User: What is the target, and where does the binder sit?

Reply: The target is a DUF302 domain-containing protein from Aliivibrio, possibly just one domain of it. The site combines a strand, which pairs with the binder's first strand, and a neighbouring helix, which meets the binder's first helix. All structures and changes in binding described here are predictions, not measurements.

User: The target sequence is: MSQTNLNESTRDIQLIISSIAGMTLDAPPSLIITFNIYSNTSGISVVVWEDTVGGKTLLHKSVYLNWKNALEDAVELESKLAELIIEARDDAEVAA

The starting 89-residue minibinder is: GNIIKTISKRGNIPSITVDVEIDEYEEPIIVVGASSLESLKEKLLKLLKLVFKYLKSKLTKEEILEFIKSVEENFGVEIDINKKIVYIN

A model of the two together, with the target as the first chain:
Amino acid sequence: MSQTNLNESTRDIQLIISSIAGMTLDAPPSLIITFNIYSNTSGISVVVWEDTVGGKTLLHKSVYLNWKNALEDAVELESKLAELIIEARDDAEVAA
Amino acid sequence: GNIIKTISKRGNIPSITVDVEIDEYEEPIIVVGASSLESLKEKLLKLLKLVFKYLKSKLTKEEILEFIKSVEENFGVEIDINKKIVYIN
Repeated sequence: MSQTNLNESTRDIQLIISSIAGMTLDAPPSLIITFNIYSNTSGISVVVWEDTVGGKTLLHKSVYLNWKNALEDAVELESKLAELIIEARDDAEVAA
Repeated sequence: GNIIKTISKRGNIPSITVDVEIDEYEEPIIVVGASSLESLKEKLLKLLKLVFKYLKSKLTKEEILEFIKSVEENFGVEIDINKKIVYIN
């Protein structure tokens, strides 16, 4: 395994974490989002709920950053969160 | 030891907290605030850079105290580790 690939994955994971954190702060009010970063387990988790009466959990996912598939899993997590945010924004536009 | 950073959004209310576990207890809880979302995002990015240096499976007490000192230096604040809640505005 090359040193370049390992260093590149670490930077890419940190960028993805920063992106998820930013999306969490920018999320539409129809969603409740909690993003946790755990140093002890080198893990992250994202939980998303509908912020409505009878609302449901839309996403509950954890990624362990020291696992060999961490980058792929983090990319997938970022993509799912972005999709939920885009869908929520689109729903708000239609309802308006 | 452990460092747990929580970023959350509920309605129009964003929240950033950092729970620091020294030994077996979570103390202090650092609550990060700002006068605007843009300022809060700037603080978030600064704080993430500090947290990234400590993403490993076991943190020593020394490393946790180093993290706290880095937060003090980067935010220009003094953190009393004996308090339960500390606010950074």

Each mutant is compared with its parent, the best design so far. What does F52E do?

Reply: It is predicted to weaken binding greatly. F52, on the binder's first helix, rests against target Q14 and I17, and with glutamate no reliable complex emerges. A charge is probably a poor replacement for a ring covering nonpolar surface.

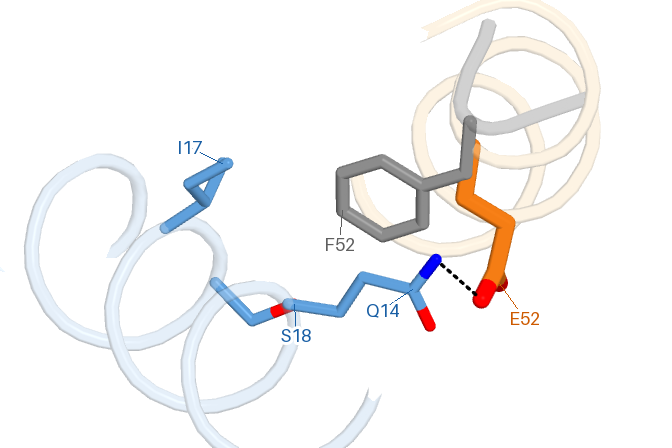
F52E near target Q14, I17 and S18, with the old side chain gray, the new one orange and target residues blue. The close-ups each come from a single predicted structure, whose polar contacts are dashed; only those that persist from model to model count as bonds in the text.

User: What about N12Y+S57N?

Reply: This mutant scores far below the parent. Both binder loop residues are peripheral, N12 grazing target P29 and S57 grazing target S39, N40 and S42. The mutant cannot be placed confidently, which those light contacts do not explain, and neither substitution can be blamed alone.

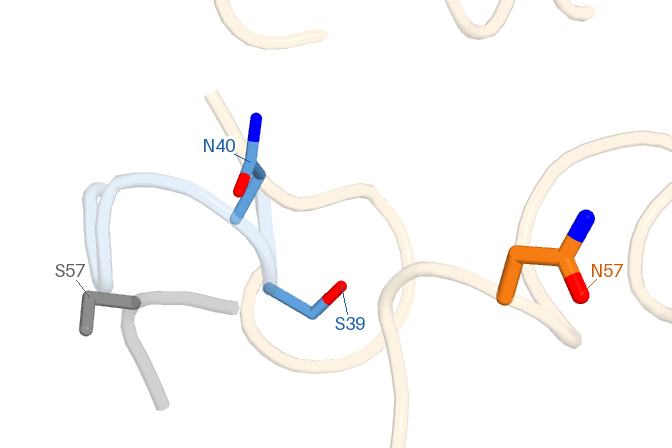
S57N, overlaid on the parent's pose, near target S39 and N40.

User: And L48Y?

Reply: It is expected to reduce affinity sharply. Binder L48 fits against target S18, where the helices meet, and tyrosine leaves the binding mode uncertain. Its larger, rigid ring may suit that space poorly.

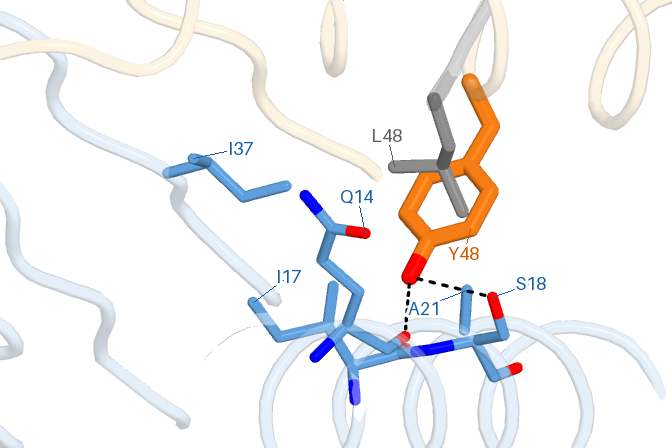
L48Y among target Q14, I17, S18, A21 and I37.

User: How does E24P+K56N fare?

Reply: It is predicted to strengthen binding and becomes the parent. Binder loop position 24 has no persistent target contact before or after. In another loop, K56 only brushes target S39, N40 and S42, whereas N56 forms a backbone-to-backbone hydrogen bond with S39. That bond may help, but so might proline stiffening its loop.

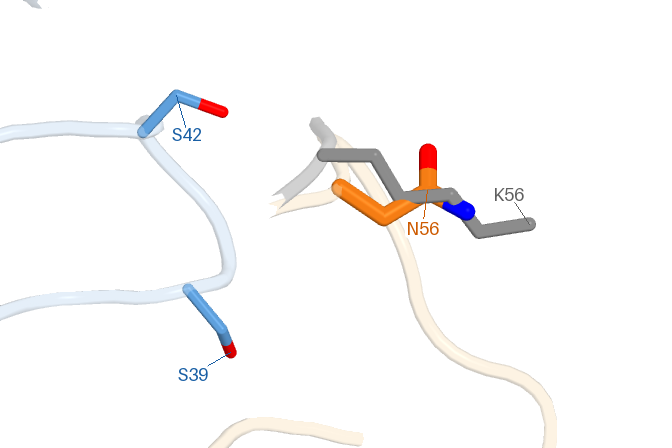
K56N beside target S39 and S42.

User: What happens with K41M+L48F?

Reply: The pair is predicted to be very harmful, with no dependable pose. Methionine cannot keep the salt bridge from the binder's helical K41 to target D26, and phenylalanine replaces the leucine against target S18. Lost charge pairing, added bulk or both could be responsible.

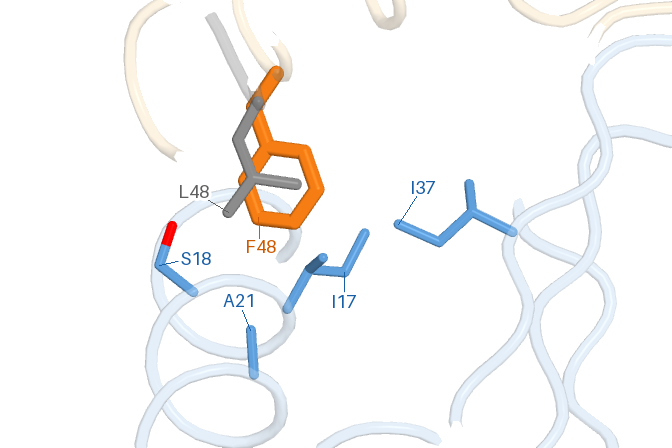
L48F with target I17, S18, A21 and I37.

User: What does I7L do?

Reply: It scores far below the parent. On the binder's first strand, I7 nestles among target A21, T24, L25 and F35 and pairs its backbone with F35. Leucine gives no convincing complex despite its equal size, suggesting that isoleucine's shape matters: branching next to the backbone favors strands and may fit this pocket.

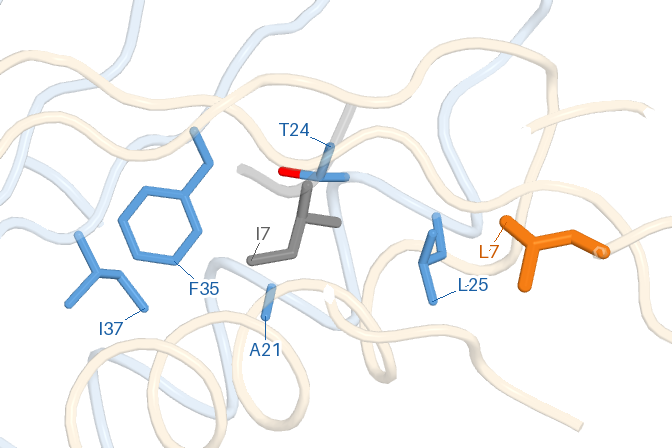
I7L, overlaid on the parent's pose, with target residues including A21, T24, L25 and F35.

User: And S8D?

Reply: It is expected to reduce affinity greatly. Binder S8 lies against target T34 across the paired strands, and the mutant has no trustworthy placement. Aspartate is charged and a poor strand former, so it may disturb the pairing.

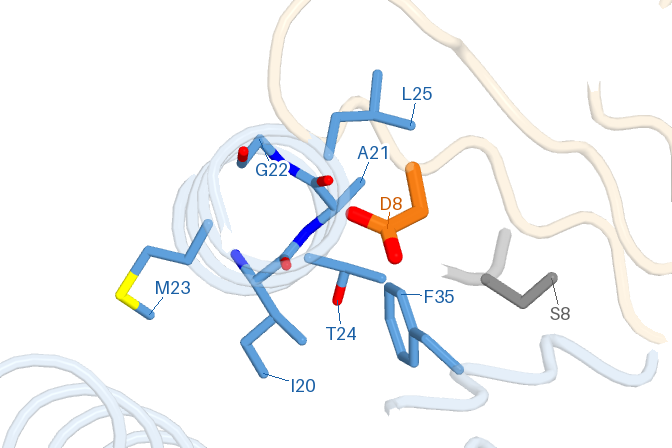
S8D, overlaid on the parent's pose, with target I20 through L25 and F35.

User: How about L44M?

Reply: It is predicted to be helpful and is carried forward. Both side chains reach from the binder's helix to target A21 and L25, and the backbone of binder L55 gains a hydrogen bond to target S42. Flexible methionine may settle more comfortably onto the same nonpolar patch.

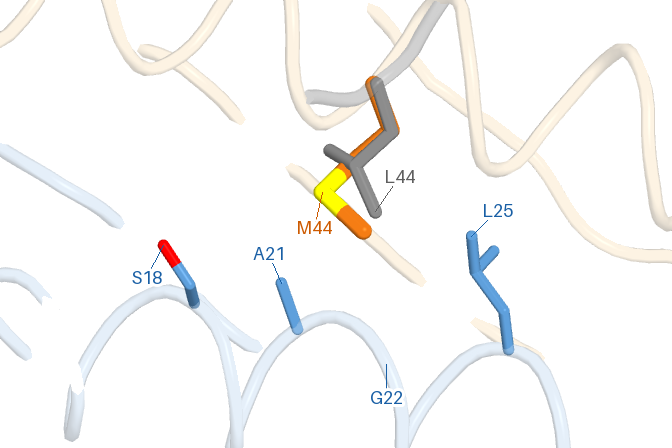
L44M facing target S18, A21, G22 and L25.

User: What comes of K5L?

Reply: It is expected to enhance affinity greatly, making this mutant the parent. Like lysine, leucine touches target I37 and pairs with its backbone, but it presumably covers that hydrophobic side chain without bringing a charge along. Elsewhere, binder S8 gains contact with target T34, binder K9 loses contact with target T24, and the bond to target S42 passes from binder L55 to N56.

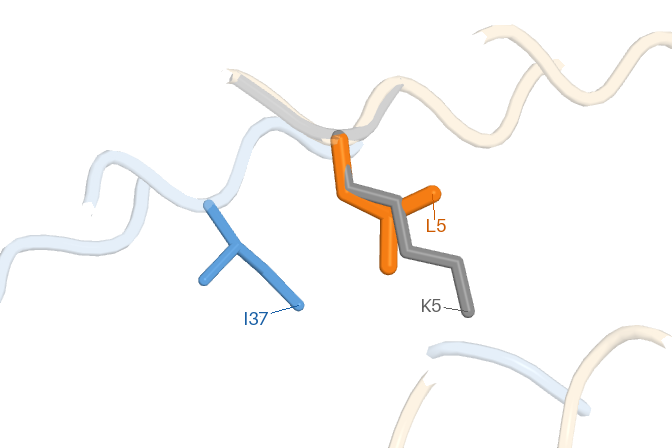
K5L next to target I37.

User: What about L48Y+F52M?

Reply: Together they are predicted to weaken binding severely. Binder Y48 trades leucine's contact with target S18 for one with I17 and a hydrogen bond to the Q14 backbone. Binder M52 keeps target I17 but loses Q14, and binder N56 loses its bond to target S42. The new hydrogen bond apparently cannot repay the altered packing, though each substitution's share is unclear.

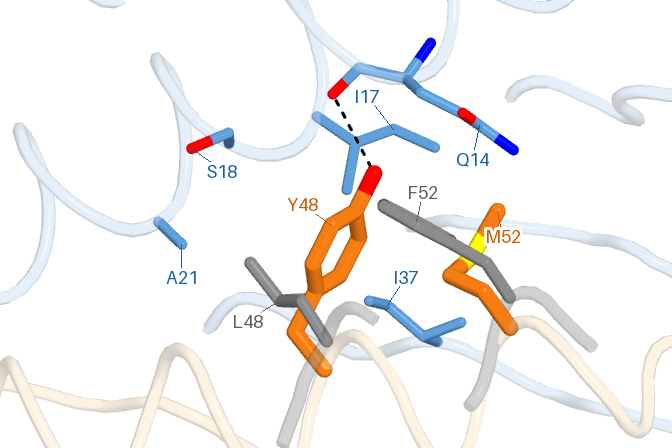
L48Y+F52M with target Q14, I17, S18, A21 and I37.

User: And L5W?

Reply: It scores below the parent. Tryptophan keeps the strand's interactions with target I37 and also reaches A21 and F35, while binder N56 loses its bond to target S42. The bulky ring may nudge the interface out of its preferred fit, despite touching more of the target.

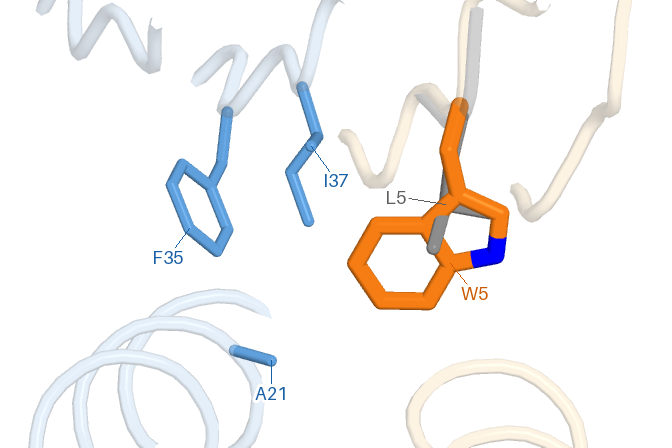
L5W near target A21, F35 and I37.

User: What does L59Q do?

Reply: It is predicted to leave binding about the same, so the parent stays. In the binder's loop, L59 skims target S39, while glutamine hydrogen-bonds to it. Binder L55 gains a bond to target S42, but binder N56 loses its backbone pairing with target S39, so the changes may cancel.

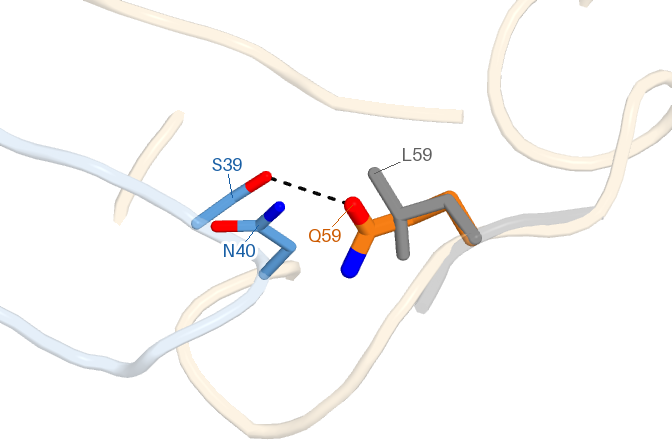
L59Q beside target S39 and N40.

User: How does Y54E fare?

Reply: It scores about level with the parent and is not kept. Either residue at this binder helix position hardly reaches target S39, which probably explains the tolerance. An added hydrogen bond from binder N56 to target S42 brings no evident benefit.

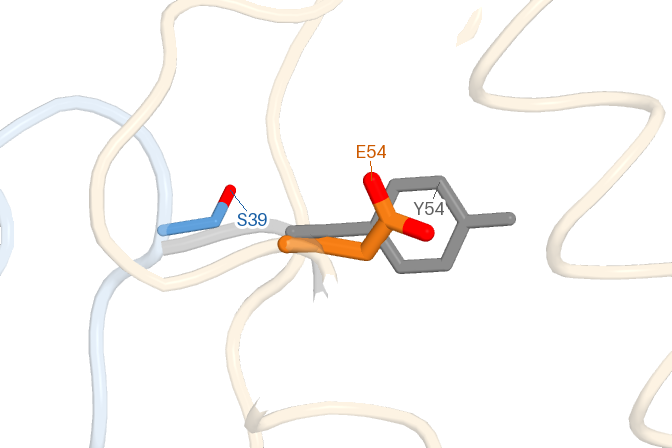
Y54E near target S39.

User: What about V51I?

Reply: It is predicted to be harmless but no improvement, and the parent stands. From the binder's helix, valine scarcely meets target I37, whereas the longer isoleucine rests against it. That extra contact seems too modest to matter.

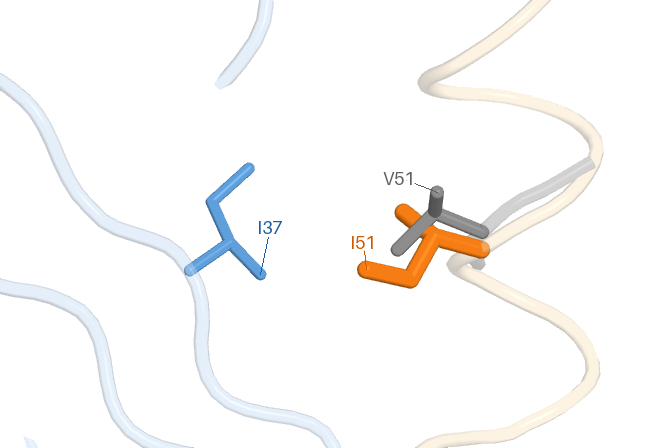
V51I alongside target I37.

User: And L37V+M44V?

Reply: This mutant is expected to reduce affinity. On the binder's helix, position 37 goes from grazing target L25 and D26 to leaning on L25. Binder M44 covers target A21, G22 and L25 in the parent, but valine reaches only L25, and binder K9 also stops packing against target A27. Shortening position 44 is a plausible cause, although the pair does not isolate it.

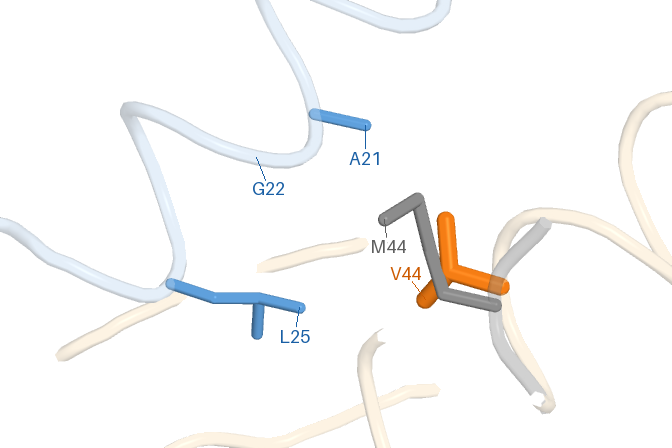
M44V facing target A21, G22 and L25.

User: What happens with I3N?

Reply: It is predicted to weaken binding. The backbone of binder I3 hydrogen-bonds to target S39, whereas asparagine bonds to target N36 and lies against Y38. Binder N2 and I4 now pair with the backbones of target S39 and I37, respectively, and N2 gives up its earlier hydrogen bonds. The strand appears to slip into a less favorable register.

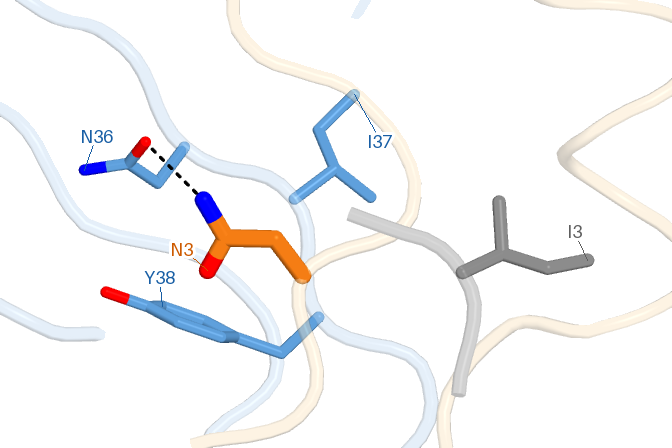
I3N, with the parent overlaid on the new pose, near target N36, I37 and Y38.

User: How about L55Q?

Reply: Affinity is expected to stay much the same, and the substitution is not adopted. Binder loop residue L55 lightly brushes target I37, Y38, S39, S42 and L65, and glutamine brushes all but L65. Such loose contact probably asks little of the side chain.

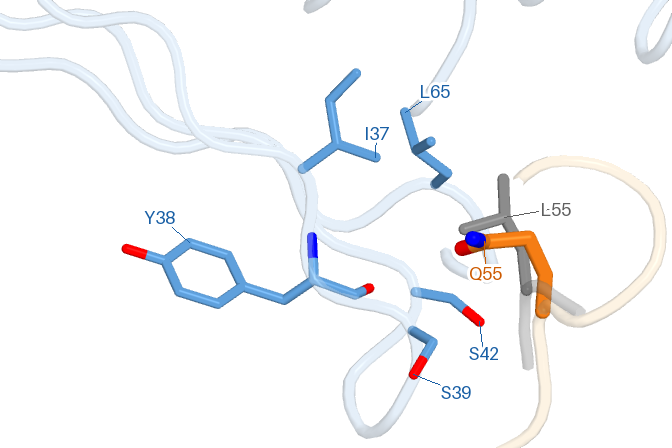
L55Q among target I37, Y38, S39, S42 and L65.

User: Which design comes out best overall?

Reply: The binder carrying K5L+E24P+L44M+K56N scores far above the start and has a confidently predicted interface.

Its sequence is: GNIILTISKRGNIPSITVDVEIDPYEEPIIVVGASSLESLKEKMLKLLKLVFKYLNSKLTKEEILEFIKSVEENFGVEIDINKKIVYIN

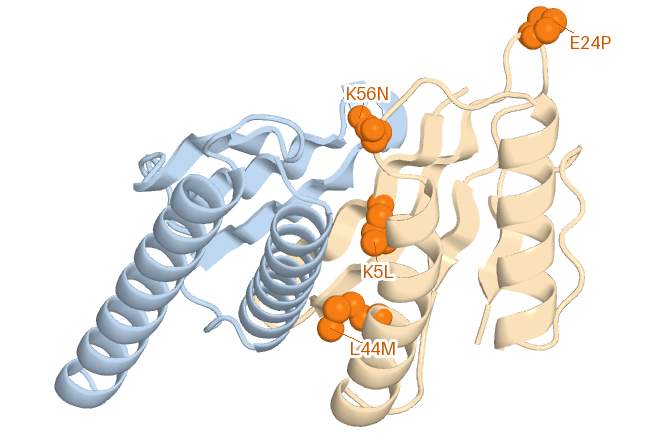
The whole final complex, with the target pale blue, the binder pale orange and side chains that differ from the start as orange spheres.

User: So what does this target want from a binder?

Reply: The predictions favor a first strand paired in register with target I33, F35, I37 and S39. On that binder strand, they prefer isoleucine at 3 and 7, serine over aspartate at 8, and a medium-sized hydrophobic residue at 5, where leucine beats both lysine and tryptophan.

On the binder's helix, they favor a long, flexible methionine at 44 against target A21, G22 and L25, leucine at 48 against target S18, and phenylalanine at 52 over target Q14 and I17. The best design also keeps binder K41 opposite target D26 and includes P24 with N56, though none of these is tested alone. Binder positions 51, 54, 55 and 59 tolerate the substitutions tried, without predicted gain.

The predictions argue against acidic residues at binder positions 8 and 52, aromatic rings at 48, and even a subtle change of shape at 7. Extra contacts alone do not ensure better predicted binding.